Designing a helical minibinder against a PqqD family protein

The target is a bacterial protein of the PqqD family. Its binding site spans strands, neighbouring loops and a little helix, with hydrophobic side chains among charged ones.

Target sequence: MDFLDCCYQKDQSVVSRKIADEIILVPIRKNVGDLESIYTLDEIGAKIWELVDGKRKMKEIKNVLLEEFDVTEEQVVSDMKDFIGQLEVMGGIKLIVEK

Starting binder, 79 residues: PSDREIMEMLFEEIEELEERAKKTKDEEVRELAYVYYRAAYKLLKIVENNPEELSQKRIEKIILIAKEDVADARELLDN

The predicted pose of the binder on its target:
Amino acid sequence: MDFLDCCYQKDQSVVSRKIADEIILVPIRKNVGDLESIYTLDEIGAKIWELVDGKRKMKEIKNVLLEEFDVTEEQVVSDMKDFIGQLEVMGGIKLIVEK
Amino acid sequence: PSDREIMEMLFEEIEELEERAKKTKDEEVRELAYVYYRAAYKLLKIVENNPEELSQKRIEKIILIAKEDVADARELLDN
């Protein structure tokens, strides 16, 4: 499946909180190791997290990022793949399998 | 009260809410309360584990957010 056609939804295992000018992801479900680590999002990561809603495809999120940030398409797709991959590993998002 | 004293009180309240949630029959209420008091717990652990890396302003903001999460969990379990 092409990455840009994928759609993800947030999972309740991870929640977000705004602390000062940062957004942090707080893992709340018991995981292997039960780590106490916190994941702080940069500006682009925070925007991606905001836009993941179970309805937008990655292509739509890419287009928003290209409009709002001074980045190339190649760079933003690469960064999205890395970030989405990290969120999947952490359990913060799930791929929606269309029927 | 000092930030440490407030955090101690919040940790105790979180423990109480966890025990109350175990006795709650409504699964939806139990699961939502879990999200709130667990988020509060994790936020307080940030402060506890990173005392030299956080400004006083950030510490107080984190504690405030944790207090709000505890209050939300309590409200869910009280109703």

Every structure and binding outcome here is a computed prediction, with no measured affinity behind it. Each trial makes substitutions in the template, the best binder so far, and is compared with it.

Trial 1. What happens on changing asparagine 49 to serine, in helix 2? Prediction: The variant is expected to bind about as tightly as before. Neither side chain holds a lasting contact with the target, and the template stays.

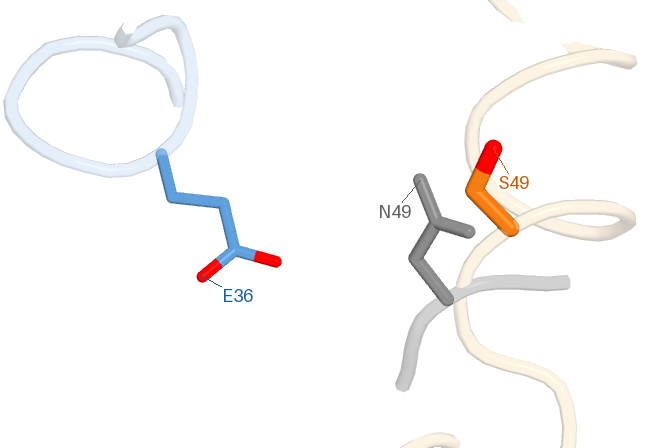
Asparagine 49 to serine near target Glu36, with the old side chain gray, the new one orange and the target blue. The close-ups each come from a single predicted structure, whose polar contacts are dashed; the description keeps to bonds found in a majority of the models.

Trial 2. What about lysine 42 to isoleucine with isoleucine 46 to valine, both in helix 2? Prediction: This design is predicted to bind more tightly and becomes the template. Position 42 gives up a hydrogen bond to the backbone of target Leu35 but still rests against target Val26, while position 46 stays on target Ile38. A nonpolar residue plausibly suits this greasy patch better than lysine, though the pair alone cannot show which substitution helps.

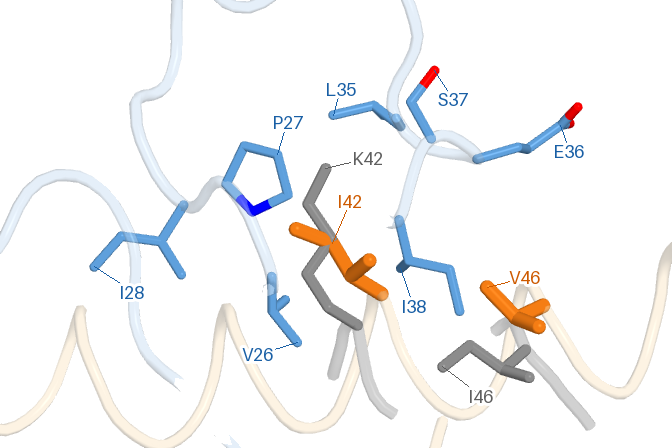
Lysine 42 to isoleucine and isoleucine 46 to valine, with target Val26, Leu35 and Ile38.

Trial 3. How does arginine 58 to valine fare in helix 3? Prediction: Modelled binding is weaker. Arginine lies against target Ile19 and forms a salt bridge with target Glu22; valine only grazes the target's Ile19 and Ala20. Both reach and charge probably matter.

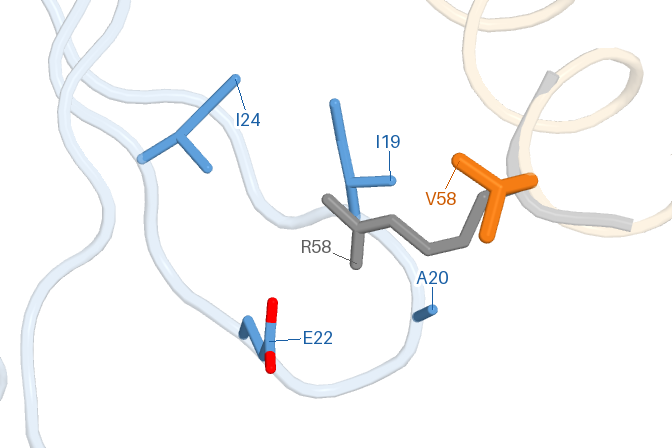
Arginine 58 to valine, with target Ile19, Ala20 and Glu22.

Trial 4. What follows from asparagine 49 to arginine plus aspartate 69 to glutamine? Prediction: The binder is predicted to bind more weakly. Arg49 gains a hydrogen bond to the backbone of target Val32 and touches target Gly33, but in helix 3, Gln69 loses the salt bridge to target Arg17. That loss may outweigh the gains, although contacts also shift elsewhere.

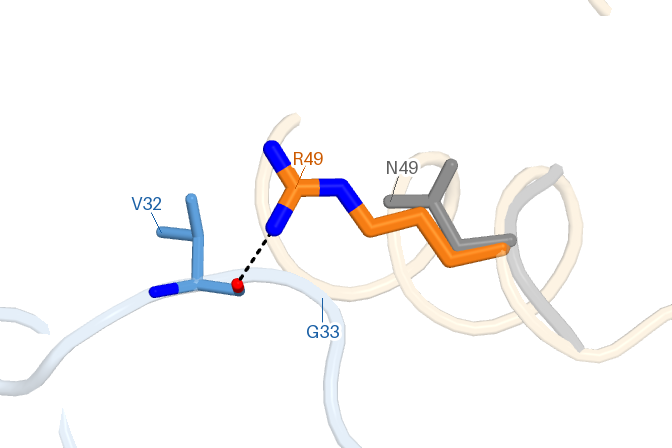
Asparagine 49 to arginine near target Val32 and Gly33, with the old binder overlaid on the new pose.

Trial 5. And valine 35 to isoleucine with isoleucine 62 to phenylalanine? Prediction: Tighter binding is expected, so both enter the template. In helix 2, Ile35 keeps target Ile28 and adds target Gln12. In helix 3, Phe62 extends from the target's Ile19 to its Ile24 and Ile38, while binder Arg58 gains a hydrogen bond to target Thr40. The larger side chains may together cover the surface more fully.

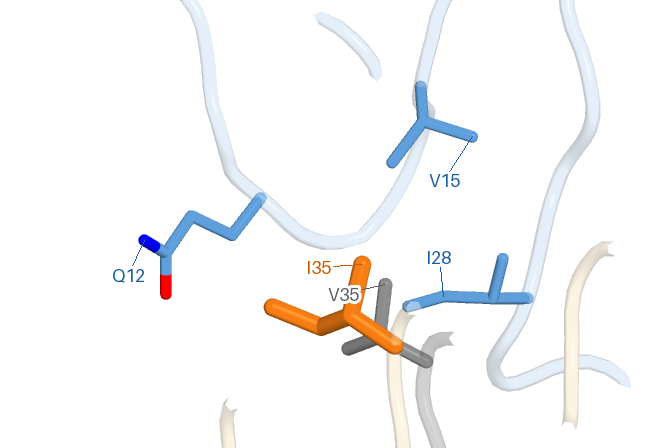
Valine 35 to isoleucine, with target Gln12, Val15 and Ile28.

Trial 6. What does arginine 58 to glutamine do? Prediction: The variant is predicted to bind far more weakly. Both the salt bridge to target Glu22 and the hydrogen bond to target Thr40 disappear. Polarity alone seems no replacement for a long, positive side chain.

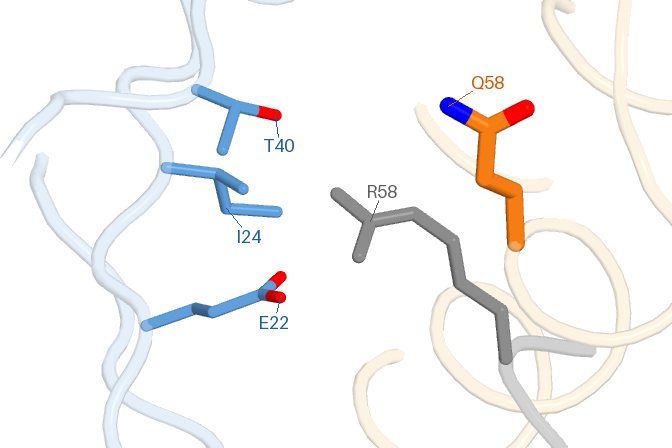
Arginine 58 to glutamine, with target Glu22 and Thr40.

Trial 7. Back in helix 2, what comes of glutamate 31 to tryptophan? Prediction: Computed binding is much weaker. A salt bridge with target Arg29 gives way to ring packing against that residue and target Ile28, and binder Ile35 leaves target Gln12. Lost charge pairing, awkward bulk or both could be responsible.

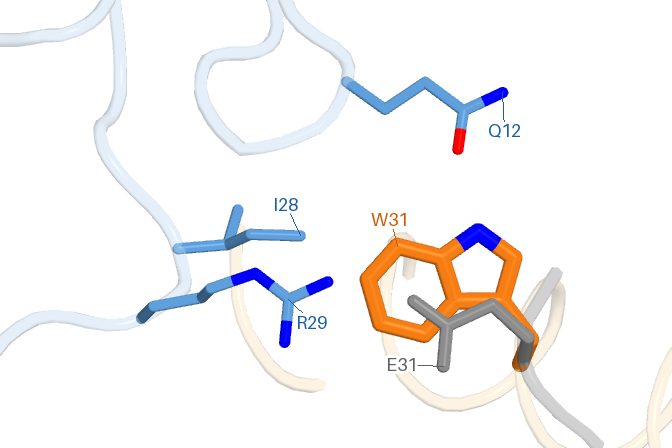
Glutamate 31 to tryptophan, with target Gln12, Ile28 and Arg29.

Trial 8. What if we change valine 46 to glutamate and arginine 58 to histidine? Prediction: This pair is expected to bind more weakly. Glu46 still meets target Ile38, setting a charge against a hydrophobic side chain. His58 merely brushes target Glu22 and loses the bond to target Thr40. Either change could carry the cost.

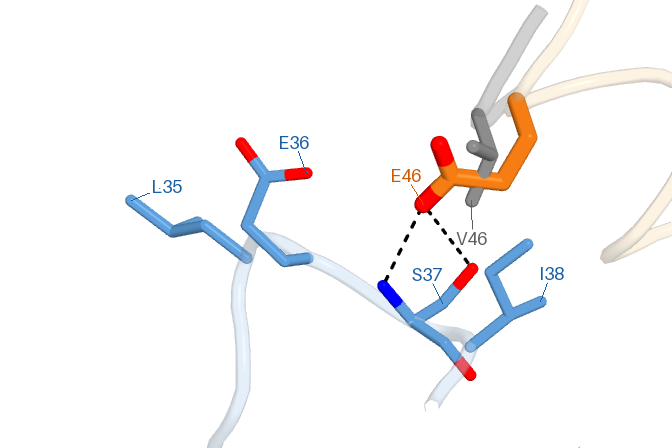
Valine 46 to glutamate, with target Leu35 and Ile38.

Trial 9. What happens on returning isoleucine 42 to lysine by itself? Prediction: Binding is predicted to weaken. Lysine keeps target Val26 and hydrogen bonds to the target backbone at Pro27 and Leu35, but leaves target Ile28. Binder Arg38 also loses its hydrogen bonds to the target backbone. With position 42 isolated, hydrophobic packing appears worth more than lysine's polar contacts.

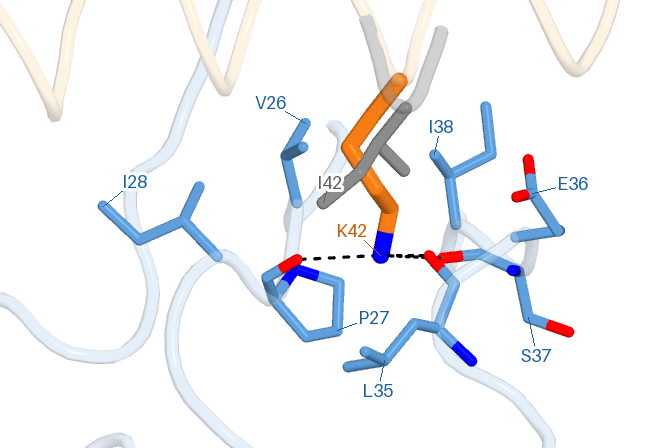
Isoleucine 42 to lysine, with target Val26, Pro27, Ile28 and Leu35.

Trial 10. How does helix 3 respond to phenylalanine 62 to glutamine with isoleucine 65 to proline? Prediction: The design is predicted to bind far more weakly. It cannot be placed reliably on the target, so its contacts are unknown. The old pair covers the target's Arg17, Ile19, Ile24 and Ile38; glutamine removes hydrophobic surface, and proline probably distorts the helix.

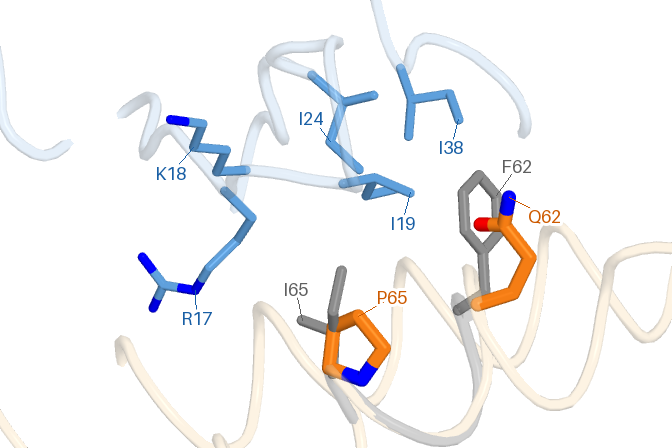
Phenylalanine 62 to glutamine and isoleucine 65 to proline, overlaid on the earlier pose by target Arg17, Ile19, Ile24 and Ile38.

Trial 11. What of tyrosine 34 to serine with arginine 58 to serine? Prediction: Expected binding falls steeply. In the template, Tyr34 of helix 2 touches target Ile28 and bonds to its backbone, while Arg58 holds the target's Glu22 and Thr40. Serine is presumably too short for either role, though no dependable bound arrangement emerges to check this.

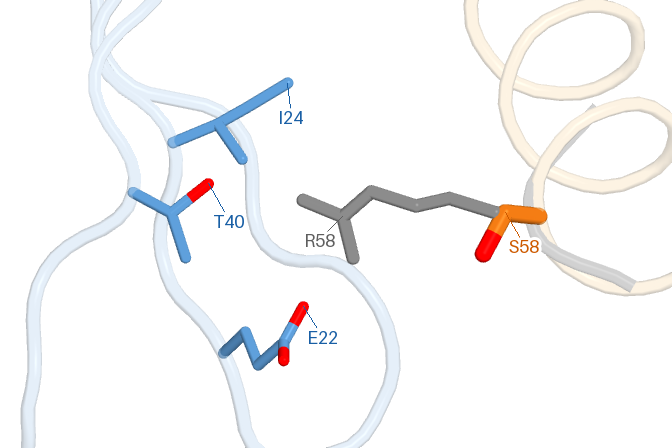
Arginine 58 to serine, overlaid on the earlier pose by target Glu22 and Thr40.

Trial 12. Where do tyrosine 34 to tryptophan and arginine 38 to tyrosine lead? Prediction: Much weaker binding is computed. Both helix 2 rings lie against target Ile28, but the hydrogen bonds to the target backbone at Ile28 and Lys30 vanish. Aromatic bulk may fit this loop poorly.

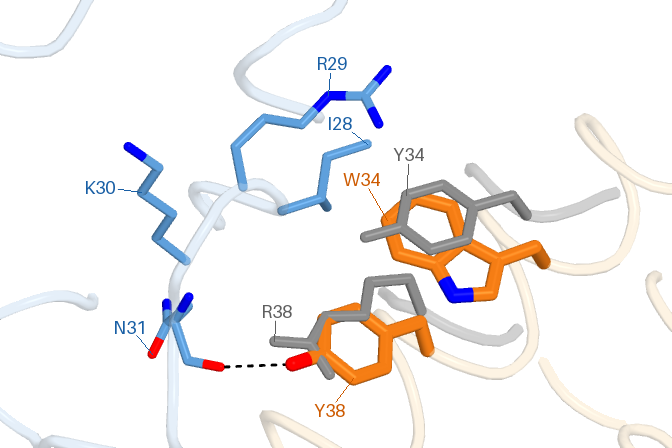
Tyrosine 34 to tryptophan and arginine 38 to tyrosine, with target Ile28 and Lys30.

Trial 13. And isoleucine 35 to tyrosine with arginine 38 to glutamate? Prediction: The variant is predicted to bind more weakly. Tyr35 retains the target's Gln12 and Ile28, but Glu38 cannot donate arginine's hydrogen bonds to the target backbone. That may contribute, as may losses elsewhere, including binder Phe62 parting from target Ile38.

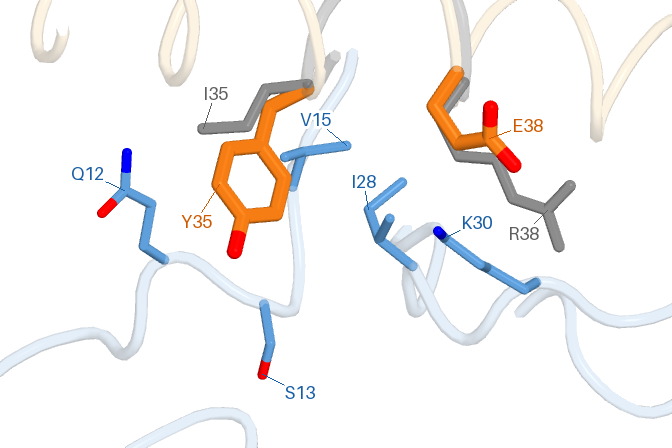
Isoleucine 35 to tyrosine and arginine 38 to glutamate, with target Gln12, Ile28 and Lys30.

Trial 14. What does glutamate 68 to methionine do in helix 3? Prediction: It is predicted to bind more tightly and becomes the template. Glutamate has no stable partner on the target, whereas Met68 lies along target Arg17 and makes a backbone hydrogen bond with it. Methionine probably suits arginine's hydrocarbon stem. Binder Tyr36 and Ala39 also settle onto target Val15, although polar contacts with the target's Ile28 and Arg29 lapse.

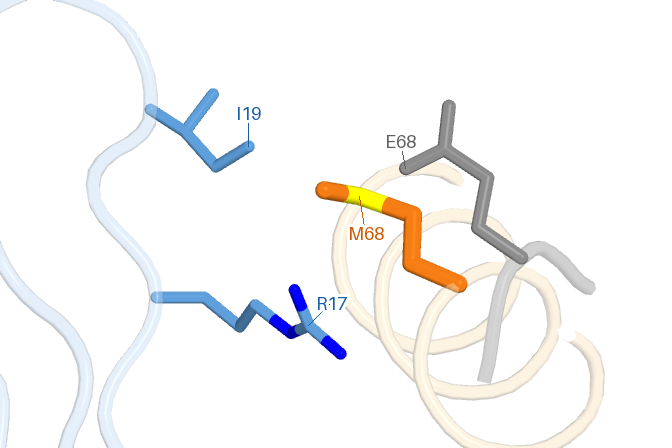
Glutamate 68 to methionine, with target Arg17 and Ile19.

Trial 15. How about isoleucine 42 to histidine? Prediction: Modelled binding weakens. Histidine touches the target's Val26, Pro27 and Val32 and hydrogen bonds to its Ser37 and Pro27 backbone, yet leaves its Ile28. As with lysine, added polar contacts seem not to repay the loss of a hydrophobic side chain.

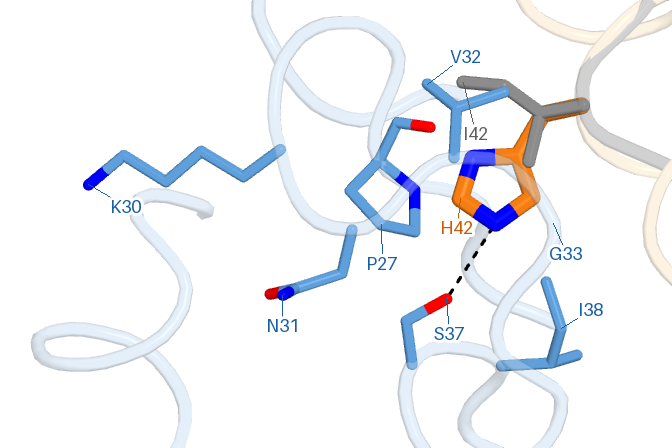
Isoleucine 42 to histidine, with target Pro27, Val32 and Ser37.

Trial 16. What results from isoleucine 65 to alanine? Prediction: The binder is expected to bind more tightly, and the template takes this substitution. Ala65 keeps target Arg17 but gives up the target's Ile19 and Ile24. Meanwhile binder Leu64 reaches target Ile19, binder Asp69 presses against target Arg17, and binder Arg38 regains its bond to the backbone of target Ile28. A small residue may let its neighbours seat better.

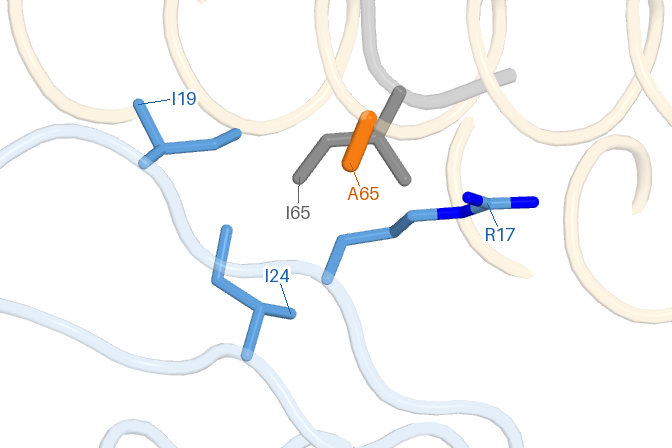
Isoleucine 65 to alanine, with target Arg17, Ile19 and Ile24.

Trial 17. What about leucine 43 to methionine in helix 2, with asparagine 50 to tyrosine in the following loop? Prediction: Weaker binding is expected. Met43 keeps the target's Val26 and Ile38, while Tyr50 trades a hydrogen bond to the backbone of target Gly33 for contact with the target's Asp34 and Leu35. The contacts do not single out a cause.

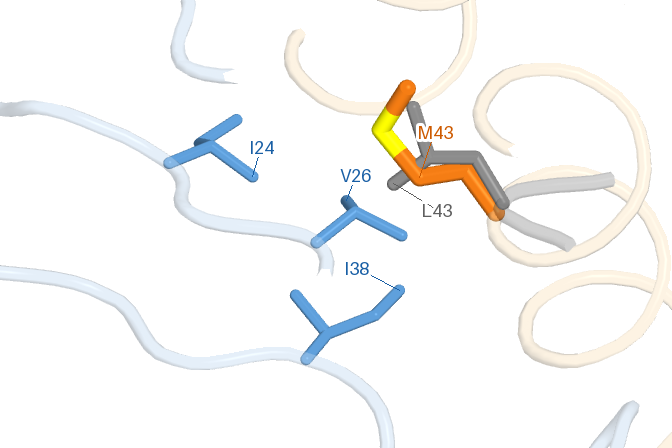
Leucine 43 to methionine, with target Ile24, Val26 and Ile38.

Trial 18. What happens with leucine 43 to serine? Prediction: The design is predicted to bind far more weakly. Leucine nestles against the target's Val26 and Ile38, which serine scarcely reaches. This probably leaves a hydrophobic gap that new contacts elsewhere with target Leu35 cannot offset.

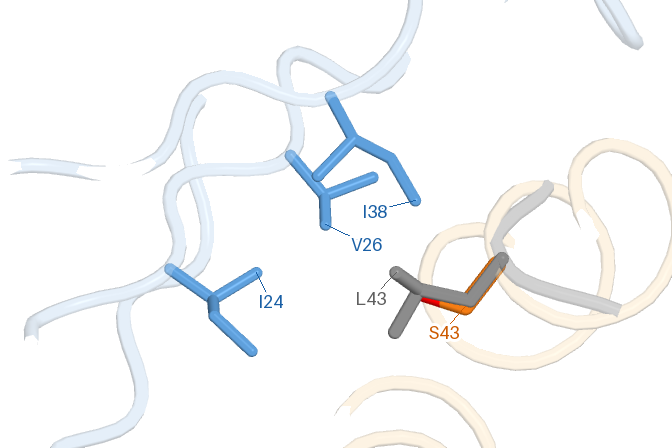
Leucine 43 to serine, with target Ile24, Val26 and Ile38.

The best design in the series is the template from trial 16, predicted to bind far more tightly than the start. It carries Ile35, Ile42, Val46, Phe62, Ala65 and Met68.

Final sequence: PSDREIMEMLFEEIEELEERAKKTKDEEVRELAYIYYRAAYILLKVVENNPEELSQKRIEKFILAAKMDVADARELLDN

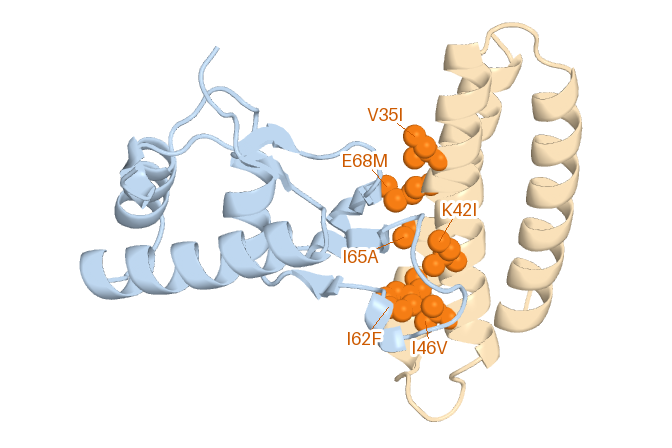
The final complex, with the target pale blue, the binder pale orange and side chains that differ from the start as orange spheres.

What, then, does this target want? The predictions favor a hydrophobic centre, with binder Ile42 and Leu43 over the target's Val26, Ile28 and Ile38. Binder Ile35, Val46 and Phe62 extend that surface, though each is varied only alongside another substitution. Beside target Arg17, they favor a small residue at binder position 65, methionine at 68 and probably an acid at 69.

At the edges, the predictions favor binder Arg58 near target Glu22, although binder Lys61 supplies that salt bridge in the final model. Less certainly, they favor binder Arg38 as a hydrogen bond donor to the target's loop backbone. They argue against polar residues at binder positions 42 and 43, shorter neutral residues at 58, tryptophan at 31 and, probably, proline within helix 3.